# Fitting a helical minibinder to a YCII-related domain

How do you hold on to a surface that mixes greasy side chains, acidic groups and exposed backbone? Covering the greasy parts can pay, but every polar group buried along the way gives up water and needs a new partner. That is the problem posed by our target, a YCII-related domain-containing protein from Chloroflexota.

Here is the target sequence: MGSFSEVPLPDFIYLIHPLREGFFENPTEEENTAMEEHFQYLKTGMHTGQVVLAGPCLDDTFGLVVFQAQDETSAHAFMMEDPSIQKNVMMAELHPFRISLLGTR

And here is the starting binder, 80 residues long: LSREQLRVARELMRMAQGNPEAQRLIQEFFGSHEPAYREAAVEAYRSILAELQAEHGDDVDRREFVRELIRRLREARAAR

Predicted complex (target, then binder):
Amino acid sequence: MGSFSEVPLPDFIYLIHPLREGFFENPTEEENTAMEEHFQYLKTGMHTGQVVLAGPCLDDTFGLVVFQAQDETSAHAFMMEDPSIQKNVMMAELHPFRISLLGTR
Amino acid sequence: LSREQLRVARELMRMAQGNPEAQRLIQEFFGSHEPAYREAAVEAYRSILAELQAEHGDDVDRREFVRELIRRLREARAAR
């Protein structure tokens, strides 16, 4: 054992897309509630250090969540527990990721 | 997701309205980073639709479609 290493948690992203094509123009009350819960879910994740950044594209193309998880299985579970996915307001896609550069604001 | 994959996902979710199990399977398959899962879901859609149309013409029963979708997605997941 010739070295010490620190193994950071792997990075992942998930993108979200509205399931209903009228979502951006005329969101329903149920959709708005789900997205409020989605926001709180991500705020909790940010507070615990799991979520690194999140936000929507302002041209309505997708939402993005950058986060860390132990492995792909736990990353997928984290994505699937998002209220926007649970309530079928959004469709998500998971991708393994690497945060190569992270600036300060 | 490609445009075609997103179109199919939206159609499957519309057909699966009222069936939480089907909706979760659809989300699981399209949400995977593995292309094979998304490809399997698209293939299931096309295959079931073609089979039921061959059997019943354009009068495809939504409940039968969704029942068969669940069966095929469960099989695809188990085979991996």

Every structure and every effect we discuss comes from computed predictions, not measurement.

At the start, the binder's first helix lies by the target's H17, P18 and L19, its second helix crosses the target's M80, N88 and M91, and the following loop meets the target's E72. Each trial makes substitutions in the best binder so far, which we call the parent.

## The first helix

Let's begin with M13Q. The binder's M13 rests against the target's L19 and N88. The variant shows reduced predicted binding, so we keep the parent. Glutamine touches target L19 and M91 and hydrogen-bonds to N88, and binder Q27 gains a bond to the backbone of target A92. But binder Q23 loses its bond to N88, and binder F30 leaves M91. The new contacts may simply not repay those they displace.

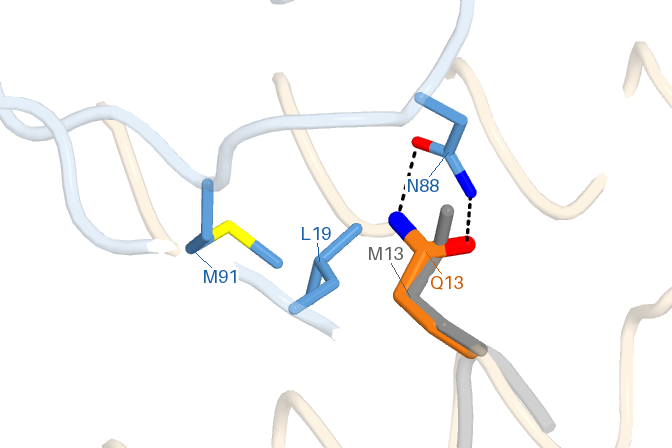
M13Q beside target L19, N88 and M91, with the old side chain in gray, the new one in orange and target residues in blue. Dashes in these pictures mark polar contacts in a single prediction; the text follows the consensus of the predictions, so the two can differ.

Next is R10H. The binder's arginine hydrogen-bonds to the backbone of target P18 and lies against target L19. Following this substitution, the modelled complex is far less stable, and arginine stays. Histidine makes the same contacts, so they don't explain the drop. Perhaps the long, charged arginine makes them with better geometry.

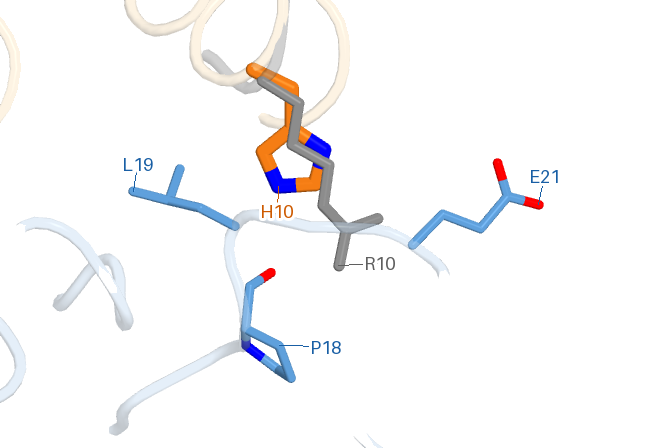
R10H with target P18, L19 and E21.

## The second helix and its neighboring loop

Now we pair L1M with H33A. Binder L1 touches target E93 and bonds to it through its own backbone, while binder H33 hydrogen-bonds to target E72 and contacts both E72 and P96. What follows for binding is a predicted enhancement, and this becomes the parent.

Methionine keeps leucine's contacts. Alanine gives up the hydrogen bond and sits against target E72 and L94, and the backbone of binder E28 gains a bond to target H76. A smaller residue may let the loop settle closer, although we cannot separate the two substitutions.

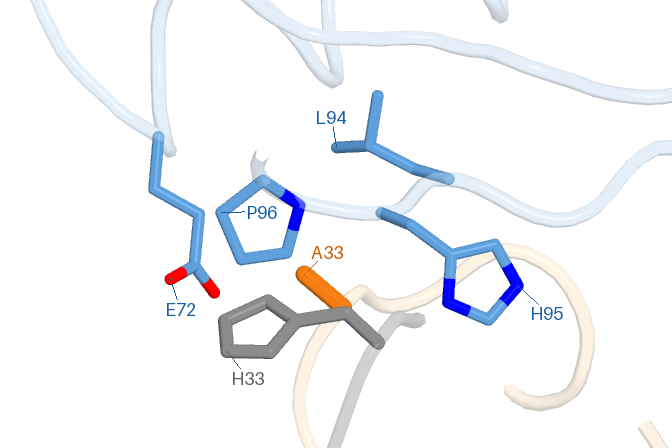
H33A among target E72, L94, H95 and P96.

Consider L6I, Q23V, F30Y and G31N together. In the parent, L6 touches target H17, Q23 bonds to target N88, F30 leans on target M91, and G31 shares a backbone-to-backbone hydrogen bond with target L94. This variant shows greatly reduced predicted binding and is set aside.

The binder shifts on the target. Isoleucine and tyrosine both touch M91, but valine hardly reaches N88, and N31 trades the L94 bond for contacts with target H76, M80 and A92. Adding a side chain where glycine sat may force the shift, though any of the four could contribute.

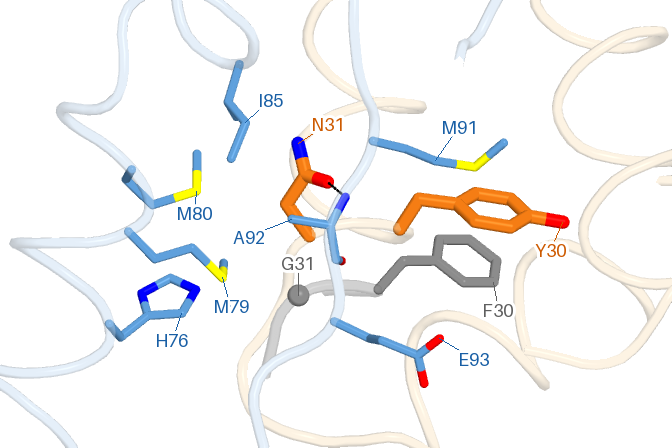
G31N and F30Y with target H76, M79, M80, I85, M91, A92 and E93.

What about E28S? The binder's glutamate bonds to target H76 through its backbone. Following E28S, the complex is predicted to be more stable, and we carry serine forward. The backbone bond survives, and binder R24 gains a salt bridge with target E81. Glutamate sat one helical turn from R24, so removing it plausibly frees the arginine to pair with the target.

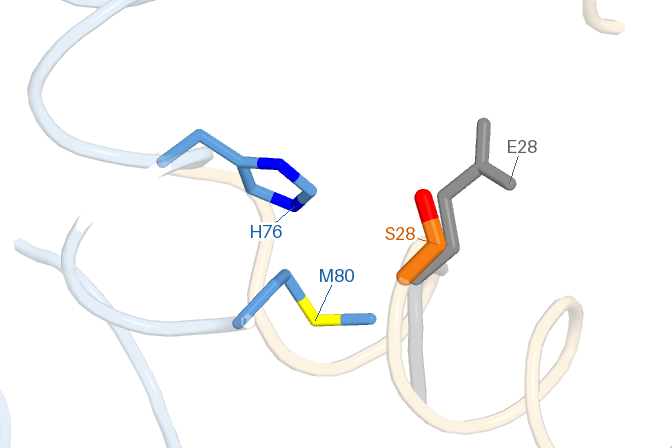
E28S beside target H76 and M80.

The next trial combines Q17E, S28E, H56Y and D61S. Of these binder positions, only S28 has a steady contact, its backbone bond to target H76. The predicted result is impaired binding, so the parent stands. Glutamate keeps that bond and also leans on H76, while the other three still make no lasting contact. This fits a preference for serine over glutamate at 28, without isolating it.

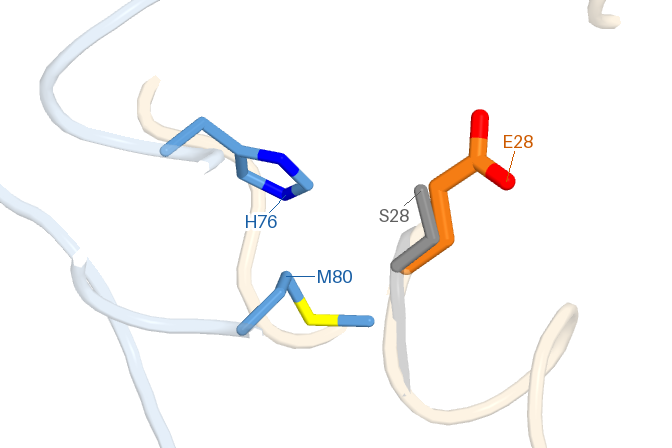
S28E beside target H76 and M80.

With E34D, we shorten an acidic binder side chain that lies near the target's acidic E72. The variant shows essentially unchanged predicted binding and is not adopted. Aspartate only grazes E72. It keeps the negative charge and adds no bond, which may be why so little changes.

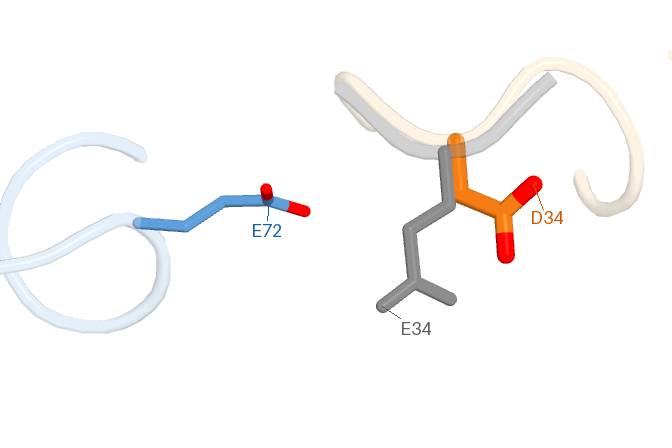
E34D beside target E72.

Now take A9G, E34Q, R38V and R72Q. Binder A9 touches target M91, E34 faces the like charge of target E72, R38 brushes target H95, and the binder's own R72 has no steady contact. Following these substitutions, the modelled complex is more stable, and all four enter the parent.

Glutamine at 34 hydrogen-bonds to target E72. Glycine hardly touches M91, binder V38 and Q72 have no regular partner, and binder G31 loses its backbone bond to target L94. Relief of charge repulsion is an attractive explanation, but the credit belongs to the group.

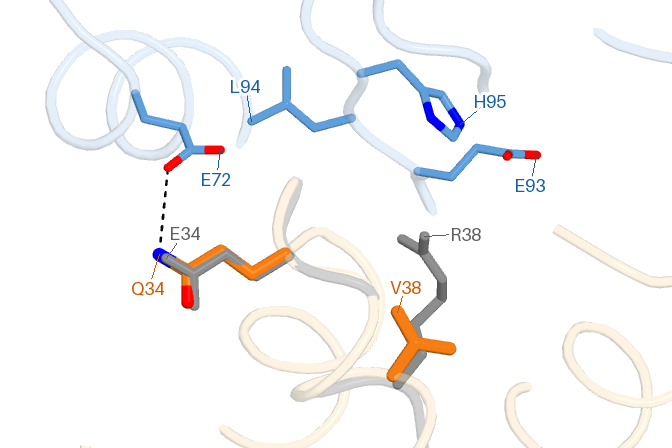
E34Q and R38V with target E72, E93, L94 and H95.

## The methionine patch and its polar borders

We turn to I26W and F30Y. Binder I26 just brushes target M91, while F30 rests on it. What follows is a large predicted impairment, and neither is kept. Tryptophan still scarcely reaches M91 and tyrosine still rests there, so the contacts offer no explanation. The added bulk might disturb the binder's own packing, or tyrosine's hydroxyl might lack a partner.

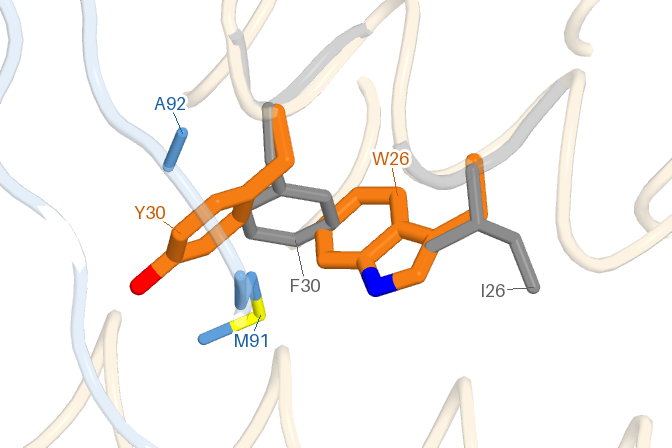
F30Y and I26W beside target M91 and A92.

Q23L replaces a binder glutamine that both touches and hydrogen-bonds to target N88. The variant shows about the same predicted binding, and the parent keeps glutamine. Leucine holds the contact without the bond. This suggests the bond is worth little on balance, as often happens when water can serve equally well.

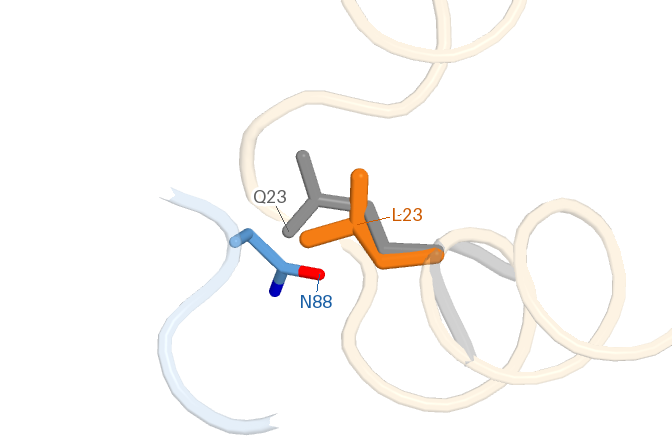
Q23L beside target N88.

Next come G9K, R10E, R24F and F30M. Binder G9 grazes target M91, F30 lies on it, and R10 holds target P18 and L19. Binder R24 touches target M80, bonds to its backbone and pairs with target E81. Following these substitutions, the complex is predicted to be far less stable, and we discard them.

The binder cannot be placed reliably, so we have no new contacts to read. Losing both arginines is a plausible cause, since neither glutamate nor phenylalanine has a side chain that can donate their hydrogen bonds.

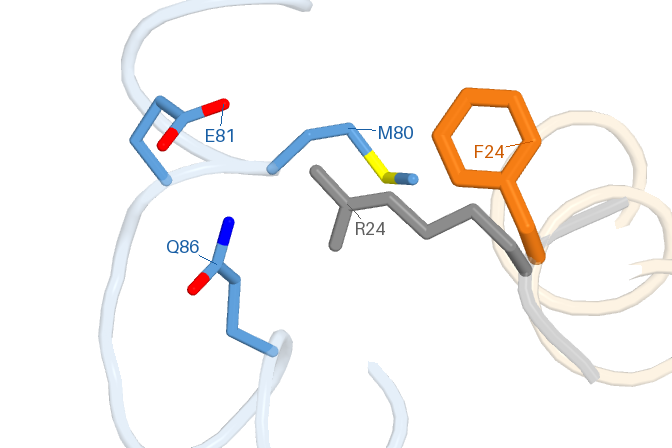
R24F, with the variant laid onto the parent's pose, beside target M80, E81 and Q86.

Q34S shortens the binder residue that hydrogen-bonds to target E72. There is no net effect on predicted binding, and glutamine remains. Serine hardly reaches E72, so that bond appears dispensable. If position 34 contributed to the earlier gain, removing the negative charge probably mattered more than making a bond.

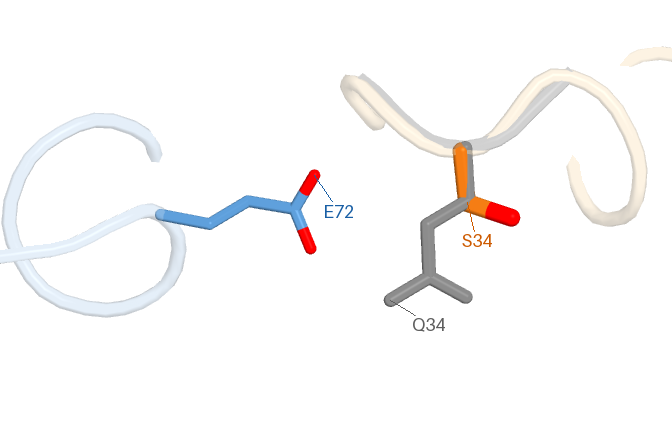
Q34S beside target E72.

Now we try F30M alone, replacing the binder's ring that rests on target M91. The variant shows roughly unchanged predicted binding, so phenylalanine stays. Methionine also lies against M91, although binder M13 loses its contact there. An aromatic ring seems unnecessary when another nonpolar side chain fills the space. This also points toward the other substitutions in the earlier group containing F30M.

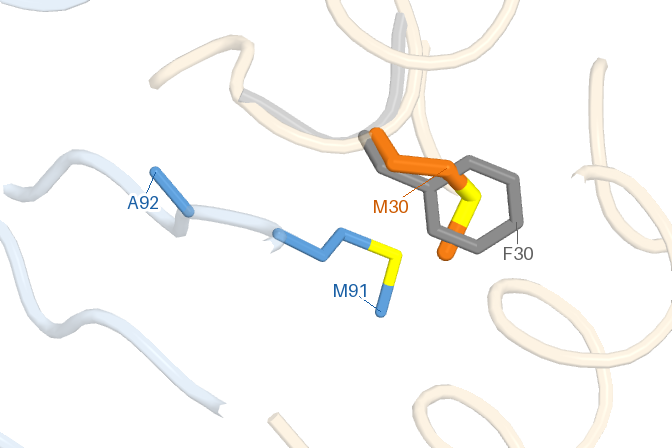
F30M beside target M91 and A92.

## Across the face, from the loop to the first helix

Consider R10Y, R24H, Q27Y and A33Y. Binder R10 engages target P18 and L19, R24 engages target M80 and E81, and A33 sits against target E72 and L94. Binder Q27 nestles among target M80, I85 and M91, bonding to target N88 and to the backbone of I85 and M90. Following these substitutions, the modelled complex is far less stable, and the parent is retained.

No dependable binding arrangement emerges. Glutamine's amide can both donate and accept hydrogen bonds in a compact space, and tyrosine is unlikely to reproduce that network. With both arginines also gone, however, we cannot apportion the loss.

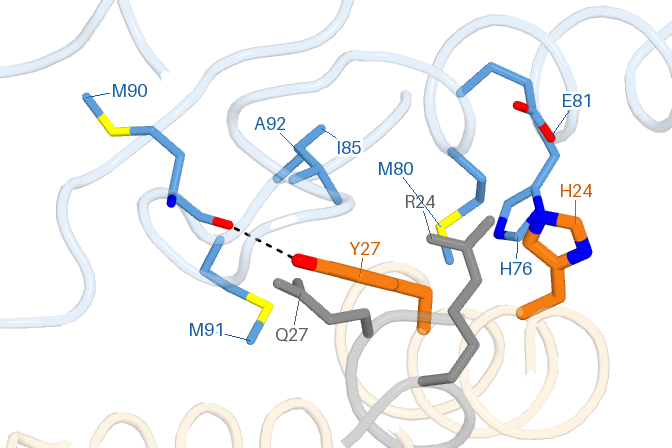
Q27Y and R24H with target H76, M80, E81, I85, M90, M91 and A92.

A33N changes only the binder alanine lying against target E72 and L94. What follows for binding is a predicted impairment, so alanine stays. Asparagine keeps both contacts, reaches target P96 and hydrogen-bonds to E72, much as the original histidine did. The added contacts evidently don't pay here, perhaps because a larger polar group crowds the loop or is costly to strip of water.

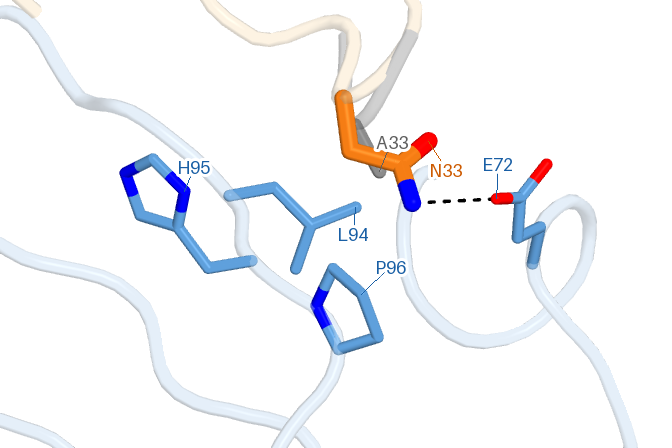
A33N among target E72, L94, H95 and P96.

We next pair Q23Y with A33D. Binder Q23 bonds to target N88, and A33 adjoins target E72 and L94. The variant shows sharply reduced predicted binding and is dropped. Its position on the target is uncertain. Aspartate would put a negative charge beside E72, a likely penalty, though tyrosine could also be too bulky for a spot that accepts leucine.

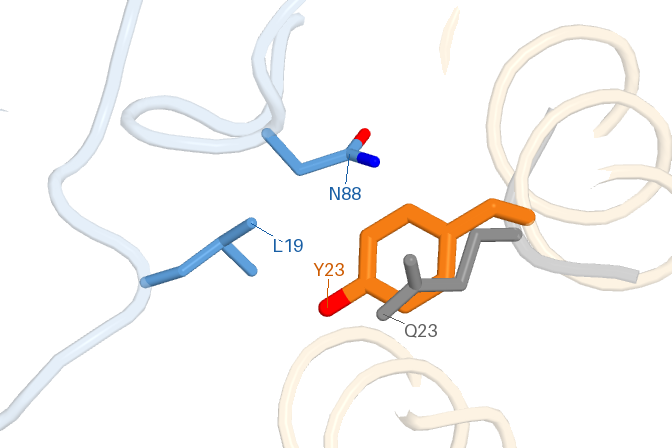
Q23Y, with the variant laid onto the parent's pose, beside target L19 and N88.

Now take R10L, M13T, G31W and Q34R. Binder R10 holds target P18 and L19, M13 touches target L19, N88 and M91, and Q34 bonds to target E72. Binder G31 lightly brushes target H76, M79, A92, E93 and L94. Following these substitutions, the complex is predicted to be far less stable, and none is carried forward.

There is no trustworthy placement to inspect. Tryptophan probably cannot fit where glycine is so closely surrounded, and leucine cannot supply arginine's hydrogen bond, but neither effect is isolated.

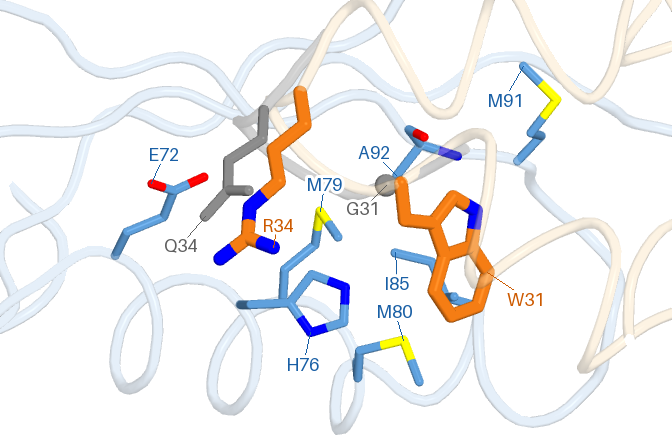
G31W and Q34R with target E72, H76, M79, M80, I85, M91 and A92.

Here are G9L and V66I. Binder G9 only skims target M91, and V66, in the fourth helix, has no steady target contact. The predicted consequence is weaker binding, and we keep the parent.

Leucine now presses on M91. Binder R10 also reaches M91 and bonds to the backbone of target L19, and binder G31 regains its bond to target L94. Yet binder M13 and F30 both lose M91. Leucine may be displacing better-placed neighbors, though V66I could play a part.

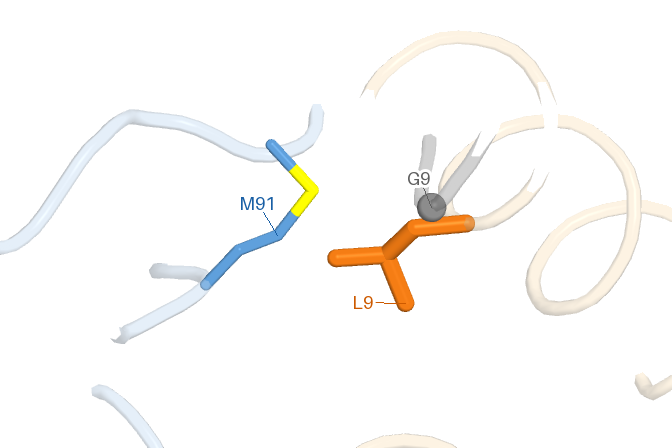
G9L beside target M91.

## What this target wants

The best design overall carries L1M, A9G, E28S, H33A, E34Q, R38V and R72Q. It is predicted to bind far better than the start, and its interface is modelled with confidence.

Its sequence is: MSREQLRVGRELMRMAQGNPEAQRLIQSFFGSAQPAYVEAAVEAYRSILAELQAEHGDDVDRREFVRELIRQLREARAAR

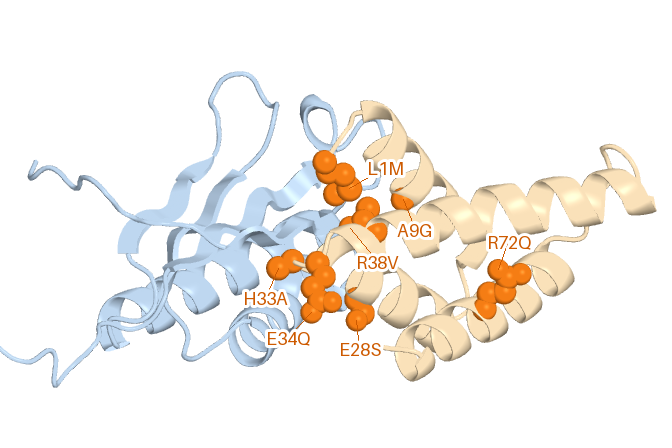
The whole final complex, with the target in pale blue, the binder in pale orange and the side chains that differ from the start as orange spheres.

The predictions favor a binder that surrounds the target's M91 with nonpolar side chains and bonds to the target backbone nearby. That means methionine at binder position 13, phenylalanine or methionine at 30, and arginine at 10, where even histidine is very costly. Binder Q27 and R24 appear to carry the polar network around target N88, M80 and E81, although neither is tested alone. Binder M1 and L6 add contacts with target E93 and H17.

Where the proteins come close, the predictions favor small binder residues: serine at 28, alanine at 33 and, on the evidence of grouped substitutions, glycine at 9 and 31. There is more freedom at 23, which takes glutamine or leucine, and at 34, which takes neutral glutamine or serine.

They argue against acidic side chains near the target's E72 and E81, against bulk at those tight positions, and against adding a hydrogen bond or contact at the expense of the packing already there.